Scientist: The target is an acetyltransferase (GNAT) family protein from Bacillus.

Its sequence is: MKVEARPYIGSLDESFLFDNYLSFRWDEVSAFSWSLEEKTTFLQMQFHLKQRSYQQQFPNLETFILTVDSEKVGHYMVAKTSSEIRLVDLFIIPAYRSKGIGSFVMKKLMKKAKENSQTMTLSVFYQNNQARKLYEKLGFVLEKEEVPYIKMRWNPFIGSIR

The starting minibinder is: NKKEEAFKEQVEDLEAFIKFLEKSDSEEKQKMAEFLKEALKELKESFKKNGDFLDPVKKILKKLKSF

Predicted structure:
């Protein structure tokens, strides 16, 4: 299994990102007494809200498509400054979870941050204990509580003296 | 400019969805429409005052997750 990342290509990949958003949020609308079309339209509105918010908050946002043997299996988004790499979003389709793809992405970004003398940051929903434990195991530490999210940071140079 | 165009598109999408919800007699859809009307007001005020709408959108997305 060969995991690769390639740059997002606008109109070619937008529907895949929307499908990922639908997969991520479907359980939250599944109980509504709404038609399939109404639920999809609602989530499409939310997806556009989110995308415009990211573009405004992160003017140099970079989006990548994750592939396994040329098949799209996920995406991630990063925003970089001179001092940090921020992981803005990471999604892997359910069929490809628990196969090391998330760790591949995290370790690739952490290596790049170390090579460039940068730290790495992310935000996680405060109730998402599974993701929080994973990031702590990788060496991320709590930096700030921004209810309902917590911001975490990895610094590759802490504890390394000599 | 691009910030004004994104704001216009955001307002148009929200207004269209609010009108869609208001056509229903459903209490659930009416409650959502009322929430989105208030959120739209906050979004317009933020853009007028600050030139962006980031904080209002974060509040909307969080509340929609809990709705």
């Amino acid at each position: 299994m060969k995991v690769e990342a390639r740059p997002y290509i606008g109109s070619l990949d937008e529907s895949f990102l929307f499908d990922n958003y639908l997969s991520f949020r479907w359980d939250e609308v599944s109980a509504f007494s709404w038609s399939l079309e109404e639920k999809t339209t609602f989530l499409q509105m939310q997806f556009h809200l989110k995308q415009r918010s990211y573009q405004q908050q992160f003017p140099n946002l970079e989006t990548f498509i994750l592939t396994v043997d040329s098949e799209k299996v996920g995406h991630y988004m990063v925003a970089k400054t001179s001092s940090e790499i921020r992981l803005v979003d990471l999604f892997i389709i359910p069929a490809y979870r628990s196969k090391g793809i998330g760790s591949f992405v995290m370790k690739k970004l952490m290596k790049k941050a170390k090579e460039n003398s940068q730290t790495m940051t992310l935000s996680v929903f405060y109730q998402n204990n599974q993701a929080r434990k994973l990031y702590e195991k990788l060496g991320f530490v709590l930096e700030k509580e921004e209810v309902p999210y917590i911001k975490m940071r990895w610094n590759p140079f802490i504890g390394s003296i000599r | 400019n691009k910030k004004e165009e994104a704001f216009k598109e955001q307002v148009e999408d929200l207004e269209a969805f609010i009108k869609f919800l208001e056509k229903s007699d459903s209490e659930e859809k009416q409650k959502m429409a009322e929430f989105l009307k208030e959120a739209l007001k906050e979004l317009k005020e933020s853009f007028k005052k600050n030139g962006d709408f980031l904080d209002p959108v974060k509040k909307i997305l969080k509340k929609l997750k809990s709705f």

Colleague: Every structure and every effect on binding here comes from computation, not experiment.

Scientist: What does L21E do in the binder's first helix?

Colleague: It is predicted to impair binding, so the starting design remains the parent, the one each swap builds on. Binder L21 rests against target W34, while the glutamate design cannot be placed reliably. A charged carboxylate is probably a poor partner for that aromatic ring.

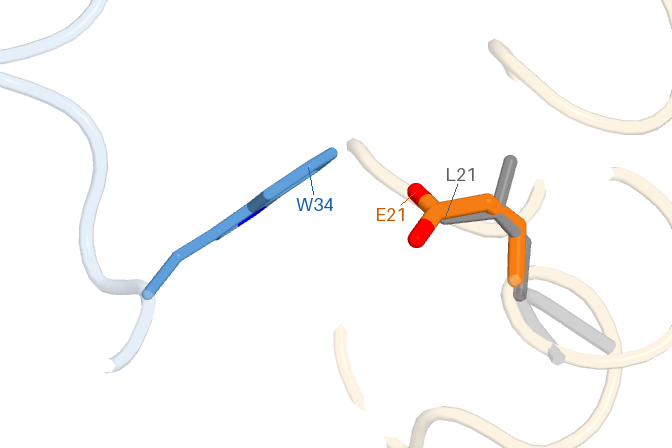
Binder L21E is overlaid on the parent's pose near target W34, with the old side chain gray, the new one orange and the target blue. These views use one predicted model apiece and draw its polar contacts as dashes; the description keeps to bonds found in a majority of the models.

Scientist: And L14A, in the same helix?

Colleague: That scores below the parent. Binder L14 only grazes target M45, and the alanine design's position is uncertain, so the contacts explain little. Leucine's bulk may help support the binder's own fold.

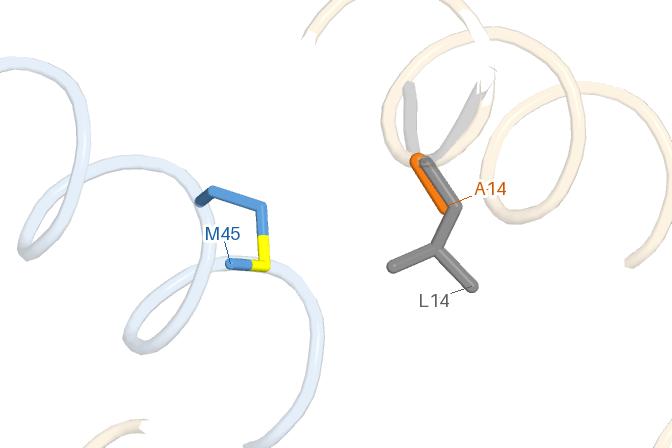
Binder L14A is overlaid on the parent's pose beside target M45.

Scientist: How about L64F in the third helix?

Colleague: It scores about level with the parent and is not kept. Phenylalanine lies against target F42 and Q46 just as leucine does, and binder L14 gains contact with target L49. The site seems to accept a larger nonpolar group without rewarding it.

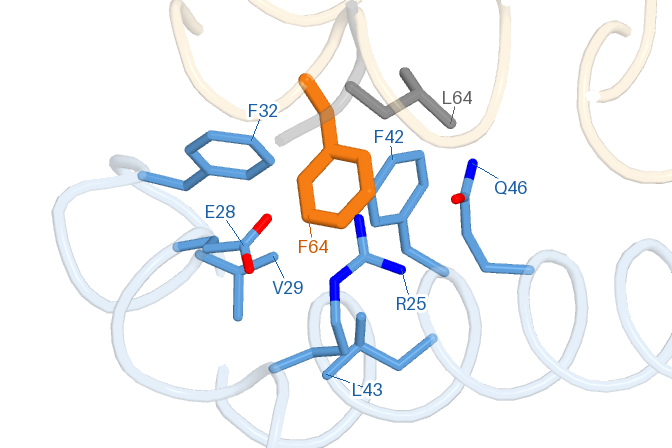
Binder L64F is shown with target residues including F32, F42 and Q46.

Scientist: What happens with E9R+E28D, in the binder's first and second helices?

Colleague: The pair underperforms in silico, with no dependable binding arrangement. In the parent, binder E9 forms a salt bridge with target R52, while binder E28 touches target F32 and hydrogen-bonds to W34. Arginine could repel R52, and the shorter aspartate might not reach W34. Either could be responsible.

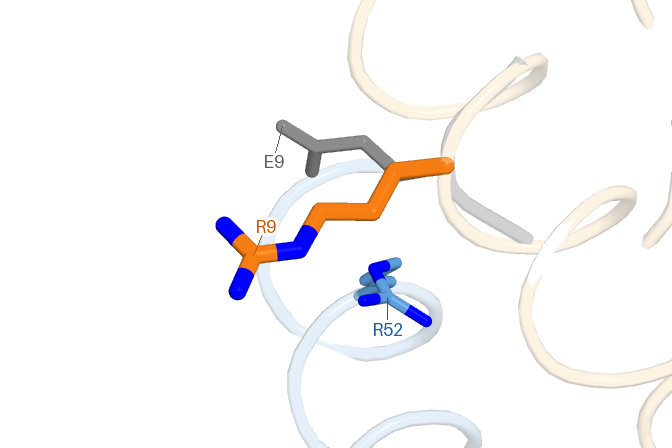
Binder E9R is overlaid on the parent's pose near target R52.

Scientist: And E28D+D52A, which includes a swap in a binder loop?

Colleague: The calculation disfavors it and leaves its placement unresolved. Binder D52 only brushes target Q56 in the parent. Shortening binder E28 might cost its hydrogen bond to target W34, but that swap never appears alone, so the blame stays uncertain.

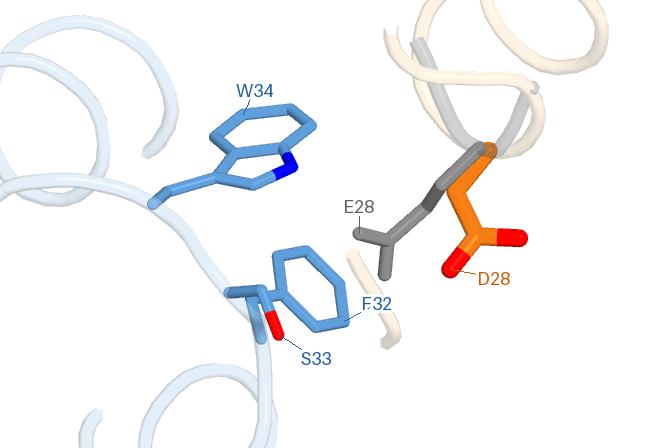
Binder E28D is overlaid on the parent's pose beside target F32, S33 and W34.

Scientist: What about F17Y+L61A, in the first and third helices?

Colleague: This design is predicted to bind worse. Binder F17 nestles among target W34, T41, F42 and M45, and binder L61 meets target Q46, L49 and K50. The new contacts are uncertain. Tyrosine may push a hydroxyl into a largely nonpolar patch, and alanine may leave a gap, but their effects cannot be separated.

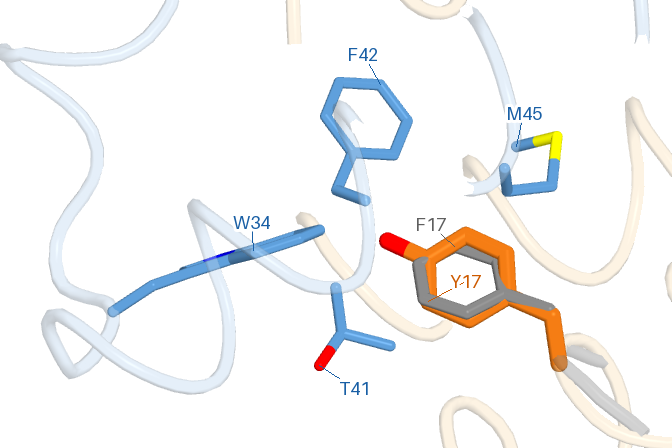
Binder F17Y is overlaid on the parent's pose among target W34, T41, F42 and M45.

Scientist: How does L14I+K65L fare, in those same helices?

Colleague: Predicted binding is about unchanged, so the parent stays. Binder I14 contacts target L49, where leucine only skims M45, and binder L65 lies against target R25 as lysine does. Binder E9 also settles against target R52, and binder Q10 gains a hydrogen bond to the backbone of target L49. Added contacts need not bring a net gain.

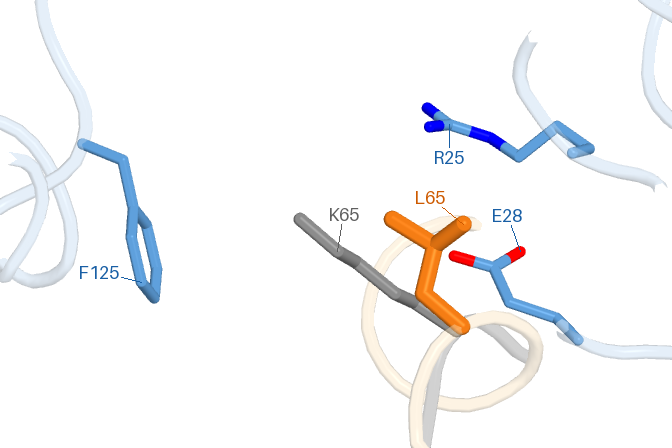
Binder K65L is shown with target R25, E28 and F125.

Scientist: What does L64H do?

Colleague: It scores far below the parent. Leucine's contacts with target F42 and Q46 give way to an uncertain placement. Since phenylalanine is tolerated, histidine's polarity is a likelier problem than its ring.

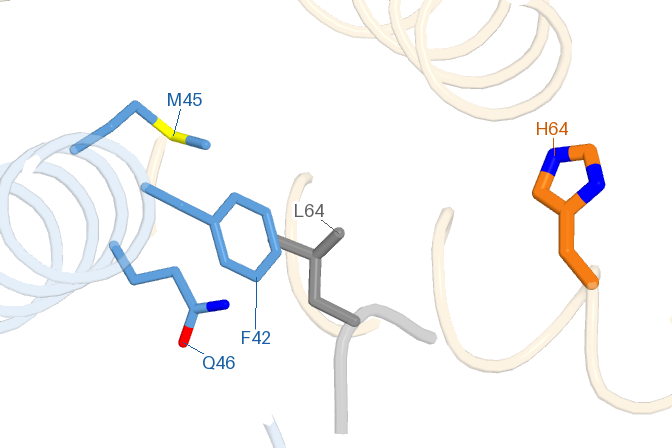
Binder L64H is overlaid on the parent's pose near target F42, M45 and Q46.

Scientist: And F17V by itself?

Colleague: That is predicted to impair binding severely, and no trustworthy complex emerges. Short, branched valine probably cannot span target W34, T41, F42 and M45 as the phenyl ring does. It is also less suited to a helix.

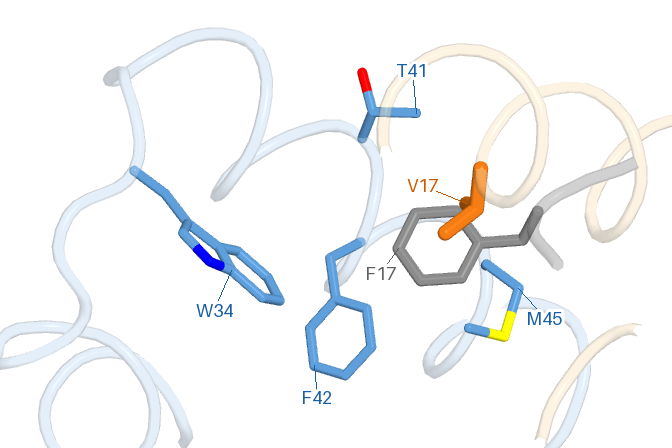
Binder F17V is shown among target W34, T41, F42 and M45.

Scientist: What comes of F20Y+M32L, in the first and second helices?

Colleague: It underperforms badly in silico. In the parent, binder F20 leans on target E38 and binder M32 on target F42, but the new side chains cannot be located with confidence. The added hydroxyl or the loss of methionine's flexible reach could spoil the fit, and the pair does not reveal which.

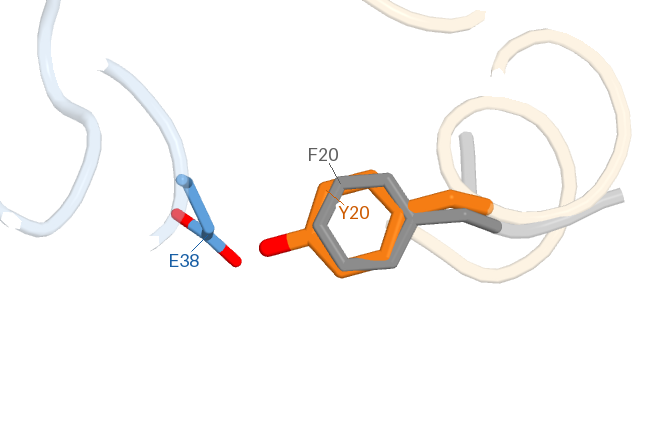
Binder F20Y is overlaid on the parent's pose beside target E38.

Scientist: How does L14S compare with the parent?

Colleague: It is predicted to bind worse, with its position on the target unsettled. Leucine's faint contact with target M45 hardly explains that. Serine and alanine are both small, which suggests that binder position 14 needs nonpolar bulk.

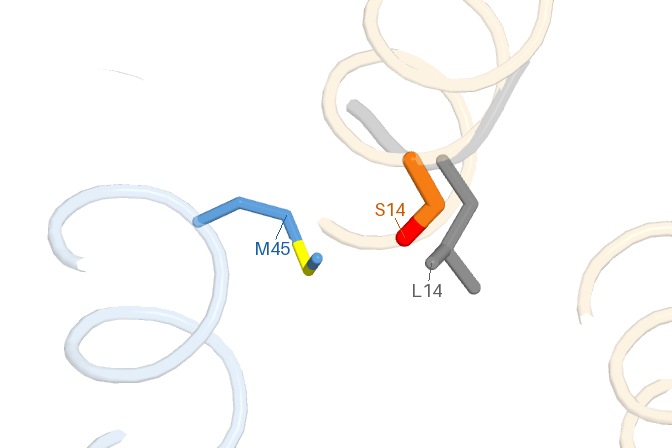
Binder L14S is overlaid on the parent's pose near target M45.

Scientist: And F17L+L54M, in the first and third helices?

Colleague: The calculation disfavors this design, and its contacts are unclear. Leucine may cover the patch around target W34 and F42 less fully than phenylalanine. However, binder L54 sits against target S53 and Q57 in the parent, so methionine could also disturb the fit there.

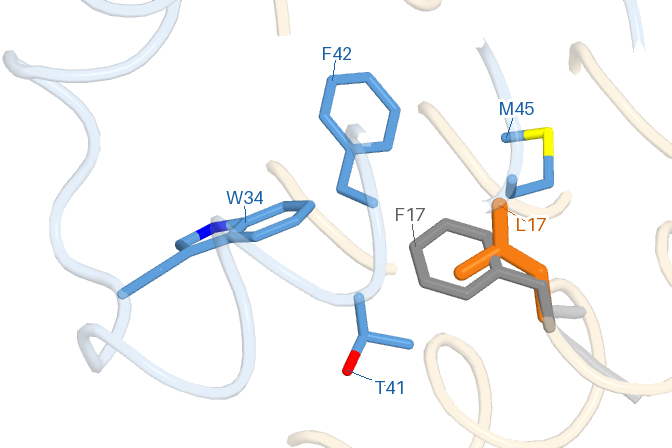
Binder F17L is overlaid on the parent's pose among target W34, T41, F42 and M45.

Scientist: What about L64N?

Colleague: It scores below the parent and yields no reliable arrangement. Asparagine puts a polar amide where leucine meets target F42 and Q46. Taken with histidine and phenylalanine, it suggests that this position needs a hydrophobic side chain.

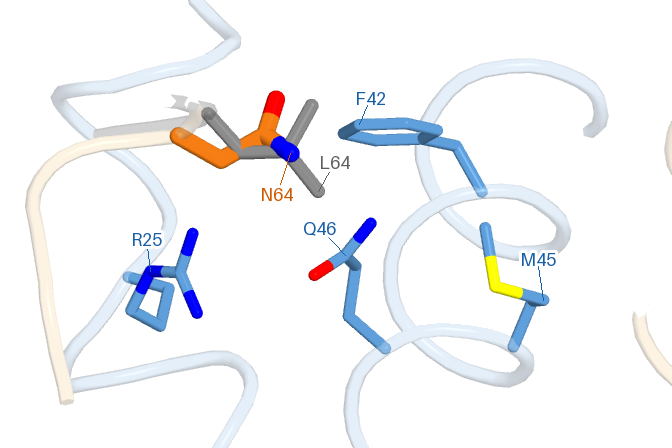
Binder L64N is shown with target R25, F42, M45 and Q46.

Scientist: What does Q10W do in the first helix?

Colleague: It is strongly disfavored by the calculation. Binder Q10 fits against target L49 and R52 and hydrogen-bonds to the latter, whereas the tryptophan design has no clear placement. Its large ring cannot accept that hydrogen bond as glutamine does, and may crowd the site.

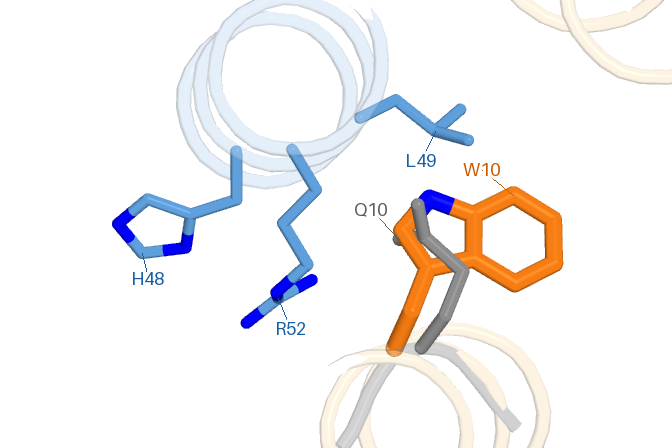
Binder Q10W is overlaid on the parent's pose near target H48, L49 and R52.

Scientist: And L21M?

Colleague: It performs much like the parent in silico and is not carried forward. Methionine preserves the contact with target W34, while binder L14, F20 and M32 gain contacts with target L49, T41 and W34, respectively. Compared with glutamate, this suggests that nonpolar character matters more here than exact shape.

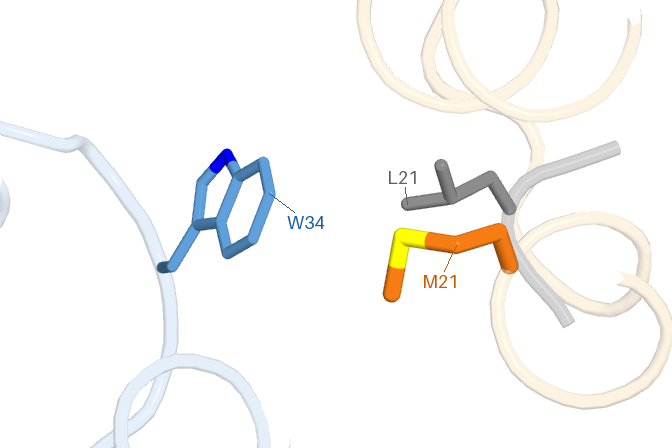
Binder L21M is shown beside target W34.

Scientist: What happens with K65R, near the end of the third helix?

Colleague: It is predicted to improve binding greatly, and this design becomes the parent. Like lysine, binder R65 lies against target R25, but it adds a salt bridge to target E28. Arginine's longer reach and broad charged tip may allow that bridge, which leucine cannot form, and this apparently outweighs the nearby positive charge of R25.

Elsewhere, binder K3 meets target Q56, binder E9 rests on target R52, and binder Q10 hydrogen-bonds to the backbone of target L49. The binder's own E28 loses its hydrogen bond to target W34, so that bond seems dispensable here.

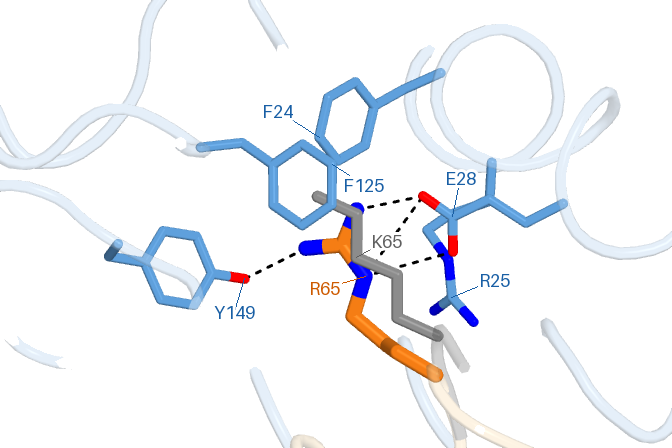
Binder K65R is shown with target F24, R25, E28, F125 and Y149.

Scientist: How does E9L+L14I do on that parent?

Colleague: It outperforms the parent in silico, and both swaps are kept. Binder L9 lies along target R52 and binder I14 against target L49, the same partners that E9 and L14 have in this parent. Binder E28 regains its hydrogen bond to target W34, while binder V57 loses touch with target L49.

Leucine may suit the hydrocarbon stretch of the arginine, and isoleucine may fit more snugly. Neither swap appears alone, so neither gets the credit.

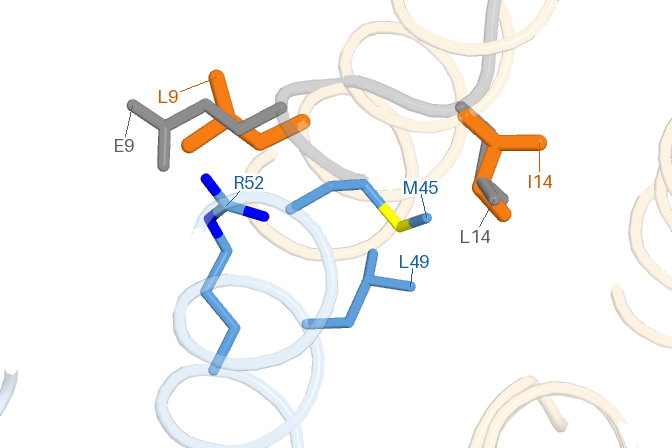
Binder E9L+L14I is shown with target M45, L49 and R52.

Scientist: And K62V, in the third helix?

Colleague: That is predicted to bind better and is carried forward. Binder K62 only grazes target V147 and P148, whereas valine sits against P148 in a target loop. A compact nonpolar side chain plausibly matches the proline ring better than a long, charged one.

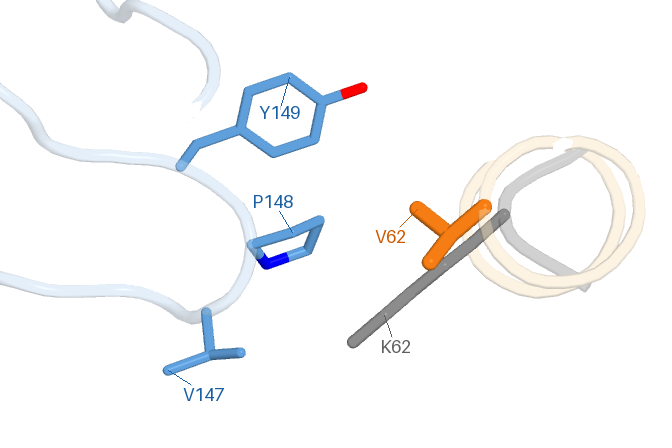
Binder K62V is shown with target V147, P148 and Y149.

Scientist: Which design comes out best overall?

Colleague: The one carrying E9L+L14I+K62V+K65R, which scores far above the start and has a confidently predicted interface.

Its sequence is: NKKEEAFKLQVEDIEAFIKFLEKSDSEEKQKMAEFLKEALKELKESFKKNGDFLDPVKKILVKLRSF

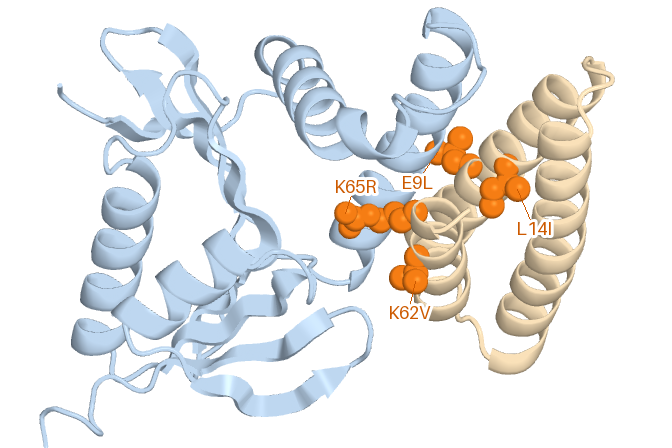
The whole final complex is shown with the target pale blue, the binder pale orange and the side chains that differ from the start as orange spheres.

Scientist: So what does this target want from a binder?

Colleague: The predictions favor a hydrophobic center. Binder position 17 does best as phenylalanine, covering target W34, T41, F42 and M45. Binder position 21 takes leucine or methionine against target W34, and position 64 takes leucine or phenylalanine against target F42 and Q46. Binder position 14 suits leucine or isoleucine near target L49. Binder F20, M32, L54 and L61 extend this surface, though their individual importance is unresolved.

Around that center, the predictions favor well-placed polar groups, especially binder R65 reaching target E28, and binder Q10 hydrogen-bonding to target R52, S53 and the L49 backbone. The modelled complex also retains salt bridges from binder D13 to target R52 and from binder K29 to target E38. Valine is favored at binder position 62 beside target P148, as is leucine at 9 when accompanied by isoleucine at 14.

On the binder, the calculations argue against glutamate at 21, polar side chains at 64, small ones at 14, valine at 17 and tryptophan at 10. Tyrosine at 17 or 20, arginine at 9 and aspartate at 28 also call for caution, although each is disfavored only as part of a pair.